Fitting a nanobody to a bacterial protein adenylyltransferase

The site on this bacterial protein adenylyltransferase posed a problem of mixed chemistry. Phenylalanines, valines and a leucine lay among charged side chains and stretches of loop backbone, so a binder had to cover greasy surface without stranding the polar groups beside it. The binder here was a 124-residue nanobody. All structures and effects on binding described below were computational predictions, and none was measured.

Target sequence: MKRYKVAKPHLIPNTNVLKNIPGITSQEDLDRFELLSFLARLDTTPEGDLSTNHLKKIHAHSLQDVYEWAGEFRNVPIEKGTSVFCRPEFIVQEIDKITKSINIIKLKKMDFKMFSKNPAEIVGELNAVHPFLDGNGRAVRVYAQKLSKTVGYELNVSDLRGDAWNEASEKSFLGDNQLLYQILQEHLSQI

Starting nanobody: QVQLQESGGGLVQAGGSLRLSCAASEHTFSNYSLGWFRQAPGKEREFVAAIRAGGGSTYYADSVKGRFTISRDNAKRTQYLQMSSLKPEDTAVYYCAAIRGRYWNIDAEKYNYWGQGTQVTVSS

Co-folded model of the target and the binder:
């Protein structure tokens, strides 16, 4: 997975590594620490009302040991490869539009086949904004899990990683959600 | 591959209006974020306006904010730039641009597909 372009003040001096609480200077070691921290806190992610604030609390909880800015939306632009993300000044309004568009009553009326596309649509929309400096995919997957649970489905987030997830996410950044539909549907089950 | 074709340029007096159109050949048009750029003689190509894939979110350069409106009609595979209160400094070749992906960018180098350009001339 290609790394984000980030303004130099957010990096550890003389490295391309984001400033982080442990002071890790190896990107490989930071990636592993971030993953382990996320997995260790996955079972205790905060419940909430699926608001913008709930998304921020999920990110804060999951990454609080990794980044001082956990739970905070970025205030700088970021890019990944040729993918461009929402400008910082519009992040709040775009995330609010997405979170406020969720109609739980309508979703509960859907059968499994109809519902199973909805987590992918929400994940795709939130990922397109990319509101955090890092940890977007992790926070968004947990958000989709909370959405699914509210409707009566379990989404297995711990296995949504690796090459299959990366490919689905990259295609979704380019506007093609088909792989994202497939991978999320495969990890979704009725409670 | 997306083919883009602008139309609607021309000569207009200051204070007047023009509507530019950009037609696309691609049925998956809704998957593209769209932009308008312009280039005046002796100047660098500059960002004018953009609209995200699927519609909704828009962004405008400060120099045109409040005077220009970008929109898209995905069924017609067309985007529009409604220009009003035109000024002589709006004189330029206007280019339609597209990038596959959900959000627009202000950097022209990020756009993969470009139209041929349409001249807008605003007389004083």

Residues are numbered sequentially along each chain, without an antibody numbering scheme. At the start, the nanobody's CDR3 loop made most of the contacts, with residues 102 to 106 spread over the target's loops and helices. From CDR2, Arg52 paired with target Glu125, Ser57 hydrogen-bonded to target Glu94, and Tyr59 rested on target Phe90. Each mutant was built on the incumbent, the best design up to that point, and compared with it.

Arg102Leu was predicted to improve binding. The CDR3 arginine had formed a salt bridge with target Glu125 and hydrogen bonds to target Ser172 and Asn177. Leucine gave these up, packed against target Phe85, Ala128 and Phe173, and made a backbone hydrogen bond with target Val84. A nonpolar side chain probably suited those aromatic neighbors better. Elsewhere, the binder's Trp104 gained contact with target Glu94 and its Asn105 bonded to target Arg87, while its Lys110 lost a salt bridge to target Glu79. This mutant became the incumbent.

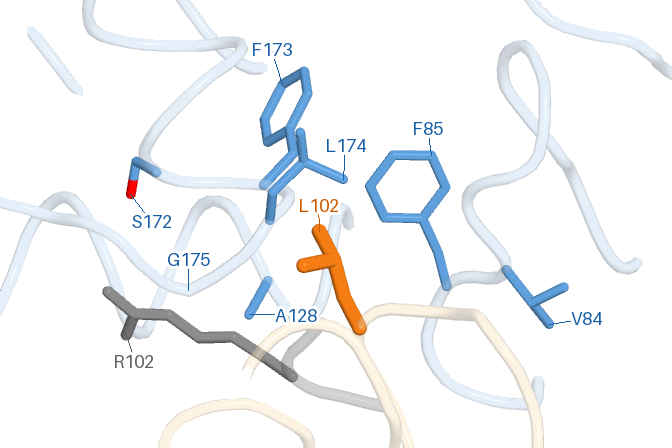
Arg102Leu near target Phe85, Ala128 and Phe173, with the old side chain gray, the new one orange and target residues blue. Dashes in these pictures mark polar contacts in a single prediction; the description keeps to bonds found in a majority of the models.

Gly55Pro + Gly101Tyr + Tyr103Glu ranked far lower, and no reliable binding pose emerged. The two glycines had only grazed the target. The binder's Tyr103, however, had packed against target Phe85, Cys86, Glu94, Ala128 and Val129, hydrogen-bonded to Glu94, and paired its backbone with Val84. Glutamate would put a negative charge in that largely nonpolar space, beside another acid, though replacing the flexible glycines could also have hurt.

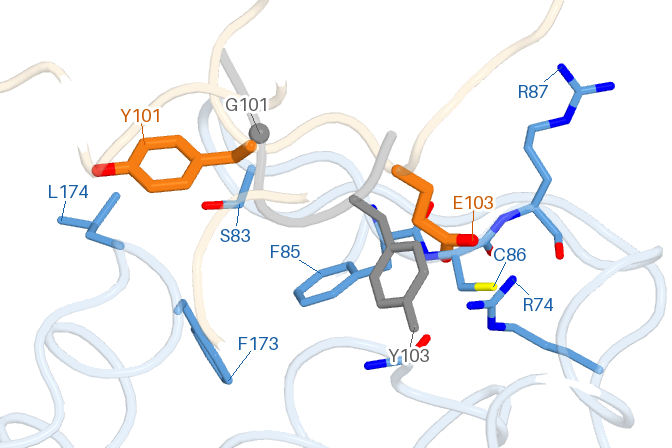
Tyr103Glu and Gly101Tyr overlaid on the incumbent's pose, near target Phe85, Cys86 and Val129.

For Ser30Glu + Tyr59Pro + Tyr103Arg, the predicted effect was strongly negative, and the nanobody could not be placed with confidence. Ser30 in CDR1 had been marginal to the interface, but both tyrosines had packed against the target. Losing two rings at once was a plausible cause, and proline may also have strained the strand at position 59.

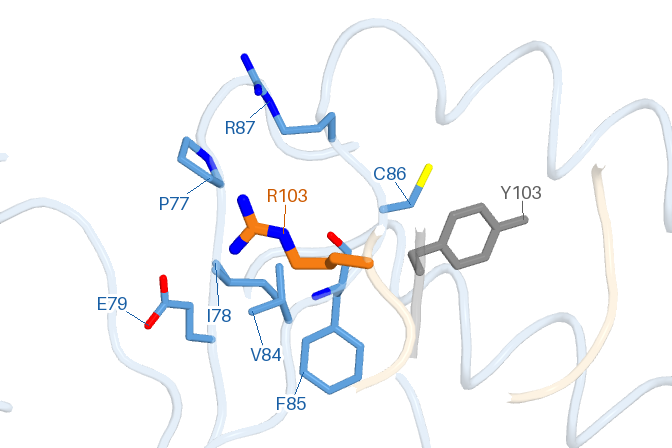
Tyr103Arg overlaid on the incumbent's pose, near target Val84, Phe85, Cys86 and Arg87.

Arg100Met + Tyr103His + Ile106Thr gave a large predicted loss, with no dependable pose. The binder's Arg100 had only brushed target Thr82 and Val84, whereas its Ile106 had packed on target Phe90. Histidine kept a ring at 103, but like threonine at 106 it was smaller and more polar than the residue it replaced, so both may have covered nonpolar surface less well.

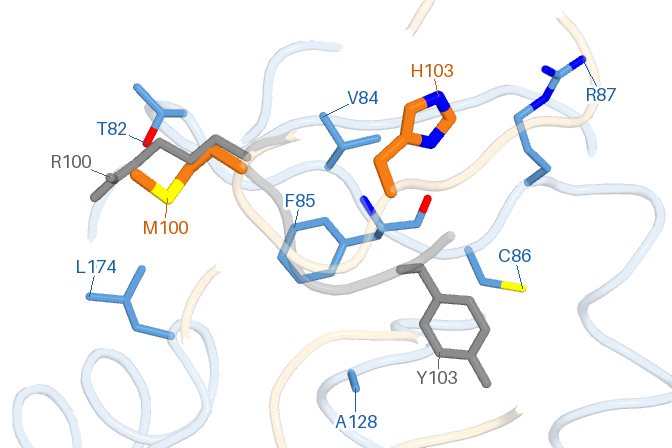
Tyr103His and Arg100Met overlaid on the incumbent's pose, near target Thr82, Val84 and Phe85.

Thr58Gln + Arg100His + Asp107Trp also ranked far lower and left the pose uncertain. Of these three binder residues, only Asp107 had made a substantial contact, a salt bridge to target Arg87. Tryptophan could not supply that charge pairing, which made it a reasonable but unproven suspect.

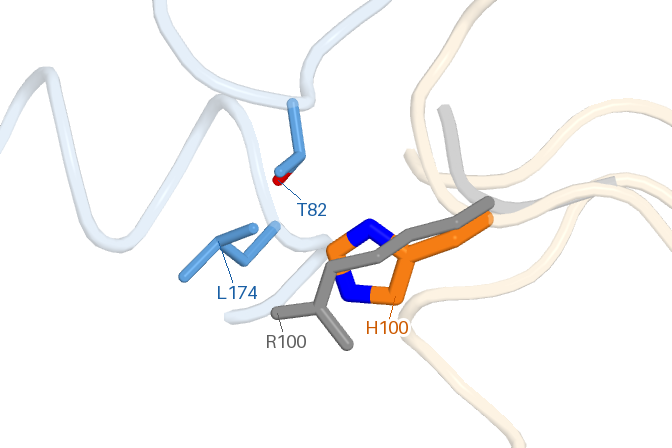
Arg100His overlaid on the incumbent's pose, near target Thr82 and Leu174.

Ser30Arg + Leu102Arg + Tyr103Gly was predicted to impair binding, and the nanobody sat differently. The restored Arg102 recovered its bonds to target Glu125, Ser172 and Asn177, but Gly103 kept only glancing contact with the target and Arg30 found no stable partner. The recovered polar network apparently did not make up for the lost leucine and tyrosine packing.

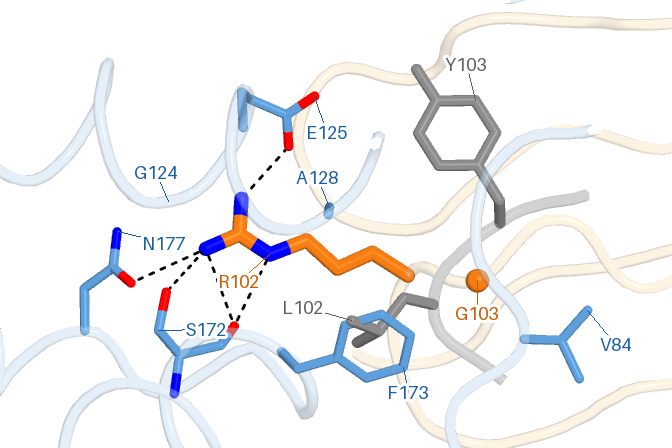
Leu102Arg and Tyr103Gly near target Val84, Glu125, Ser172 and Asn177.

With Thr58Asp + Arg100His + Tyr103Lys, the ranking fell steeply and no convincing complex formed. The binder's Thr58 and Arg100 had been peripheral, so the clearest loss was the tyrosine. A flexible, charged lysine was unlikely to reproduce its broad contact with target Phe85, Ala128 and Val129, although the other substitutions may have contributed.

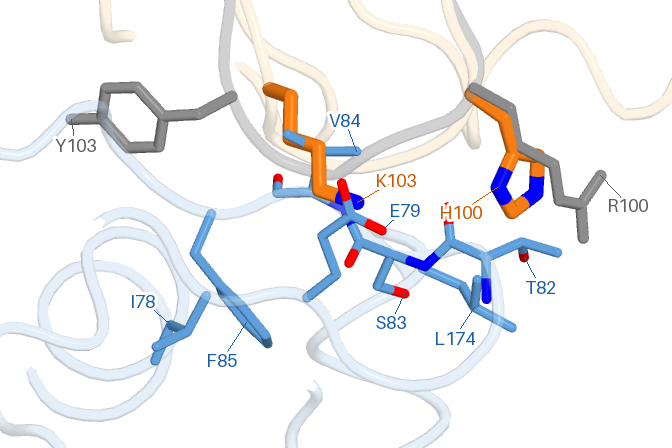
Tyr103Lys and Arg100His overlaid on the incumbent's pose, near target Thr82, Val84 and Phe85.

Trp104Leu produced a large predicted loss on its own, leaving no trustworthy pose. The CDR3 tryptophan had lain against target Phe90 and Glu94. Since leucine is also hydrophobic, the result suggested that this position needed the size or flat face of the indole ring.

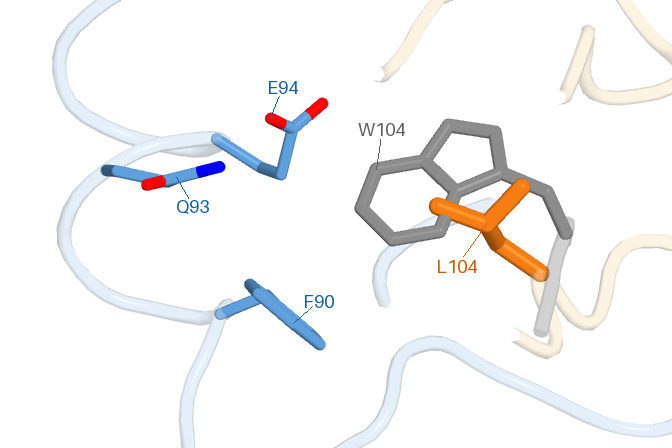
Trp104Leu overlaid on the incumbent's pose, near target Phe90, Gln93 and Glu94.

Ser30Ile + Gly101Ser + Leu102Ala ranked far higher. Where serine had just reached target Leu174, Ile30 packed against target Gly175. Ser101 added a hydrogen bond to the backbone of target Val84, and Ala102 kept contact with target Phe85 and Phe173 while its backbone bonded to target Ser83. The binder's Asn31 also gained a hydrogen bond to the backbone of target Leu174, and its Ala53 packed on that leucine. The smaller residue at 102 may have let the loops settle closer, but this mutant could not apportion the credit. All three substitutions were carried forward in the new incumbent.

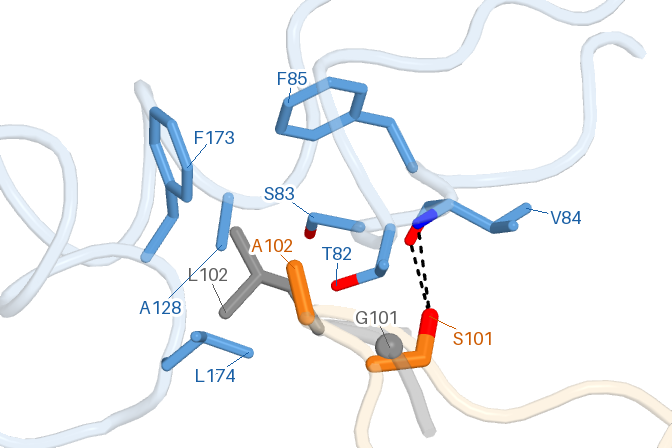
Leu102Ala and Gly101Ser near target Ser83, Val84, Phe85 and Phe173.

The predicted effect of Ile30Val + Arg52Phe + Ala102Phe was sharply negative, with the pose unresolved. The binder's Arg52 had paired with target Glu125, packed on Ala128 and hydrogen-bonded to the backbone of Phe173. Phenylalanine could make neither polar interaction. The second new ring, at 102, may have crowded the space alanine had occupied, and valine shortened the side chain facing target Gly175.

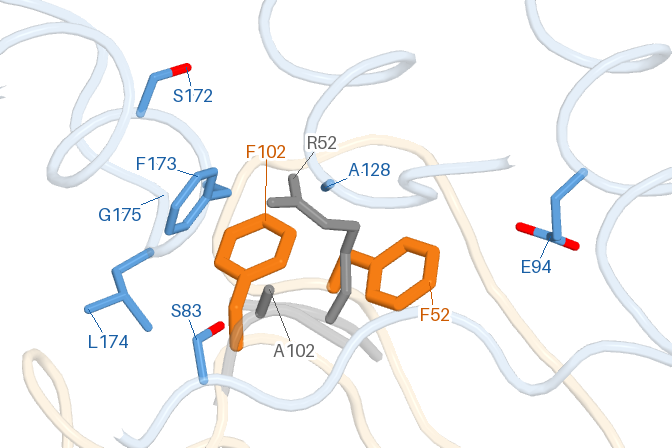
Ala102Phe and Arg52Phe overlaid on the incumbent's pose, near target Ala128, Phe173 and Leu174.

Ile30Ser, a reversion to the starting residue, ranked lower. The packing on target Gly175 disappeared, along with the neighboring hydrogen bond from the binder's Asn31 to target Leu174. This isolated a contribution from isoleucine, whose nonpolar bulk probably helped hold CDR1 against that target loop.

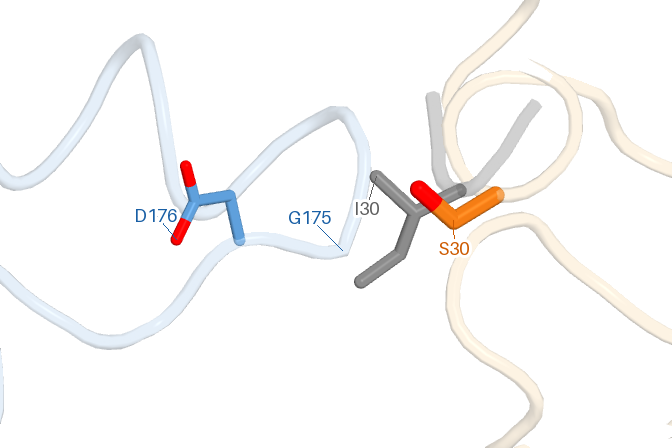
Ile30Ser beside target Gly175 and Asp176.

Asn31Asp was predicted to impair binding severely. Aspartate still packed on target Leu174 but lost the hydrogen bond to its backbone. The two side chains are almost the same shape, so the likely cause was chemical: asparagine can donate a hydrogen bond and charged aspartate cannot. Repulsion from nearby target Asp176 may have added to the cost.

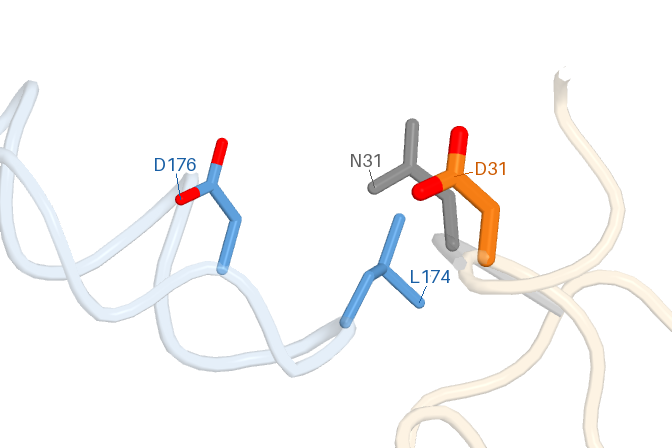
Asn31Asp beside target Leu174 and Asp176.

Gly54Ser + Arg100Tyr + Ala102Leu brought a large predicted loss and no credible pose. The binder's Gly54 and Arg100 had touched the target only lightly, and leucine at 102 had been accommodated in an earlier incumbent. Three larger or reshaped side chains might have crowded the interface, but the contacts did not settle the cause.

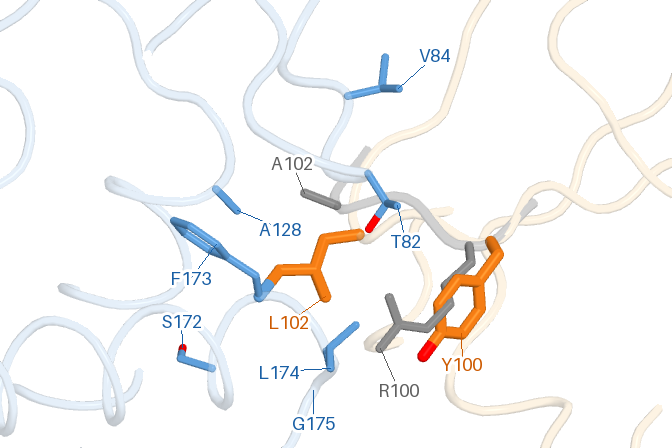
Ala102Leu and Arg100Tyr near target Thr82, Val84, Phe173 and Leu174.

Gly56Leu + Tyr59Phe + Tyr103Arg ranked far below the incumbent, without a well-defined pose. Phenylalanine preserved the ring that had met target Phe90, while leucine added bulk near target Glu125. The biggest apparent disruption was at binder position 103, where a long, charged side chain replaced the closely packed ring.

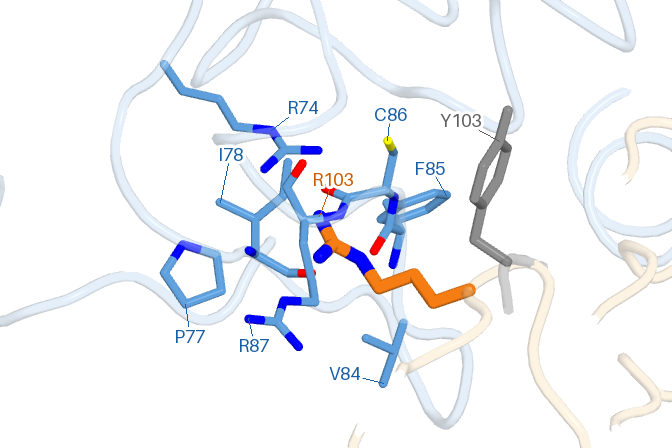
Tyr103Arg overlaid on the incumbent's pose, near target Phe85, Cys86 and Arg87.

For Ala53Gln + Ala102Leu + Tyr103Ile, the predicted loss was large and the placement unreliable. Both binder alanines had packed directly on the target, Ala53 against Leu174 and Ala102 against Phe85 and Phe173, perhaps leaving little room to grow. Isoleucine kept position 103 nonpolar but lacked the tyrosine's reach and the hydroxyl available to target Glu94.

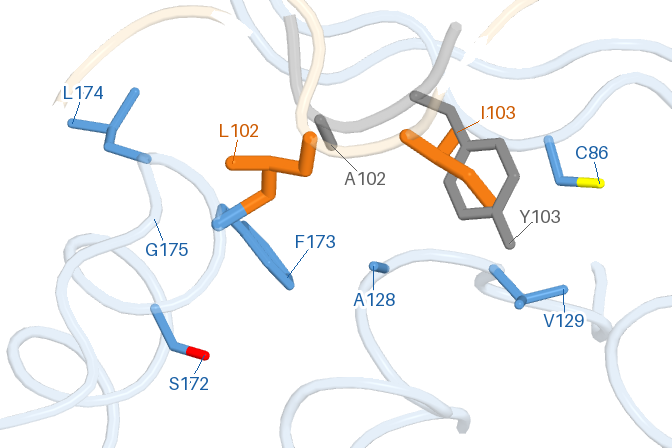
Tyr103Ile and Ala102Leu near target Cys86, Ala128, Val129 and Phe173.

Arg52Ser + Tyr59Arg + Tyr103Glu was predicted to weaken binding greatly, and no clear pose was found. It removed the arginine paired with target Glu125, the ring on target Phe90 and the most widely connected CDR3 side chain. Any of these losses could have mattered.

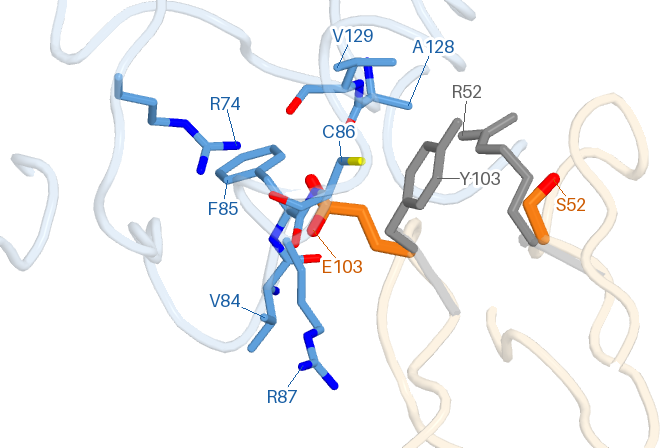
Tyr103Glu and Arg52Ser overlaid on the incumbent's pose, near target Phe85, Ala128 and Val129.

The best design overall was therefore Ser30Ile + Gly101Ser + Arg102Ala relative to the starting nanobody. It ranked far higher than the start, and its interface was predicted with confidence.

Final nanobody: QVQLQESGGGLVQAGGSLRLSCAASEHTFINYSLGWFRQAPGKEREFVAAIRAGGGSTYYADSVKGRFTISRDNAKRTQYLQMSSLKPEDTAVYYCAAIRSAYWNIDAEKYNYWGQGTQVTVSS

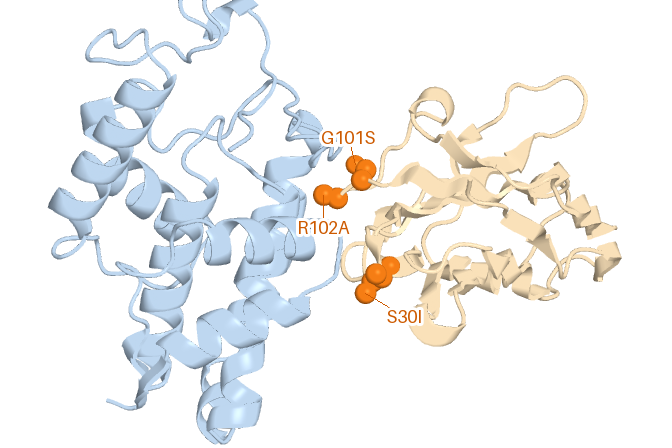
The final complex, with the target pale blue, the binder pale orange and the side chains that differ from the start as orange spheres.

The predictions favored an aromatic center in CDR3, with Trp104 against target Phe90 and Glu94, and Tyr103 across target Phe85, Cys86, Ala128 and Val129. Every mutant lacking that tyrosine ranked lower, although each carried other substitutions too. Beside it, they favored a nonpolar residue over arginine at binder position 102, and the best design combined a small alanine there with a serine at 101 that bonded to the target backbone. In CDR1, single substitutions supported a hydrophobic Ile30 against target Gly175 and a neutral hydrogen-bond donor, Asn31, at target Leu174.

Less direct evidence favored keeping the binder's Arg52 opposite target Glu125, its Asp107 opposite target Arg87, and its Tyr59 and Ile106 on target Phe90. The changes to avoid, on these predictions, were swapping the tryptophan at 104 for a smaller aliphatic residue, putting an acid at 31, shrinking 30 to serine and, more tentatively, introducing charge at 103 or bulk at 102.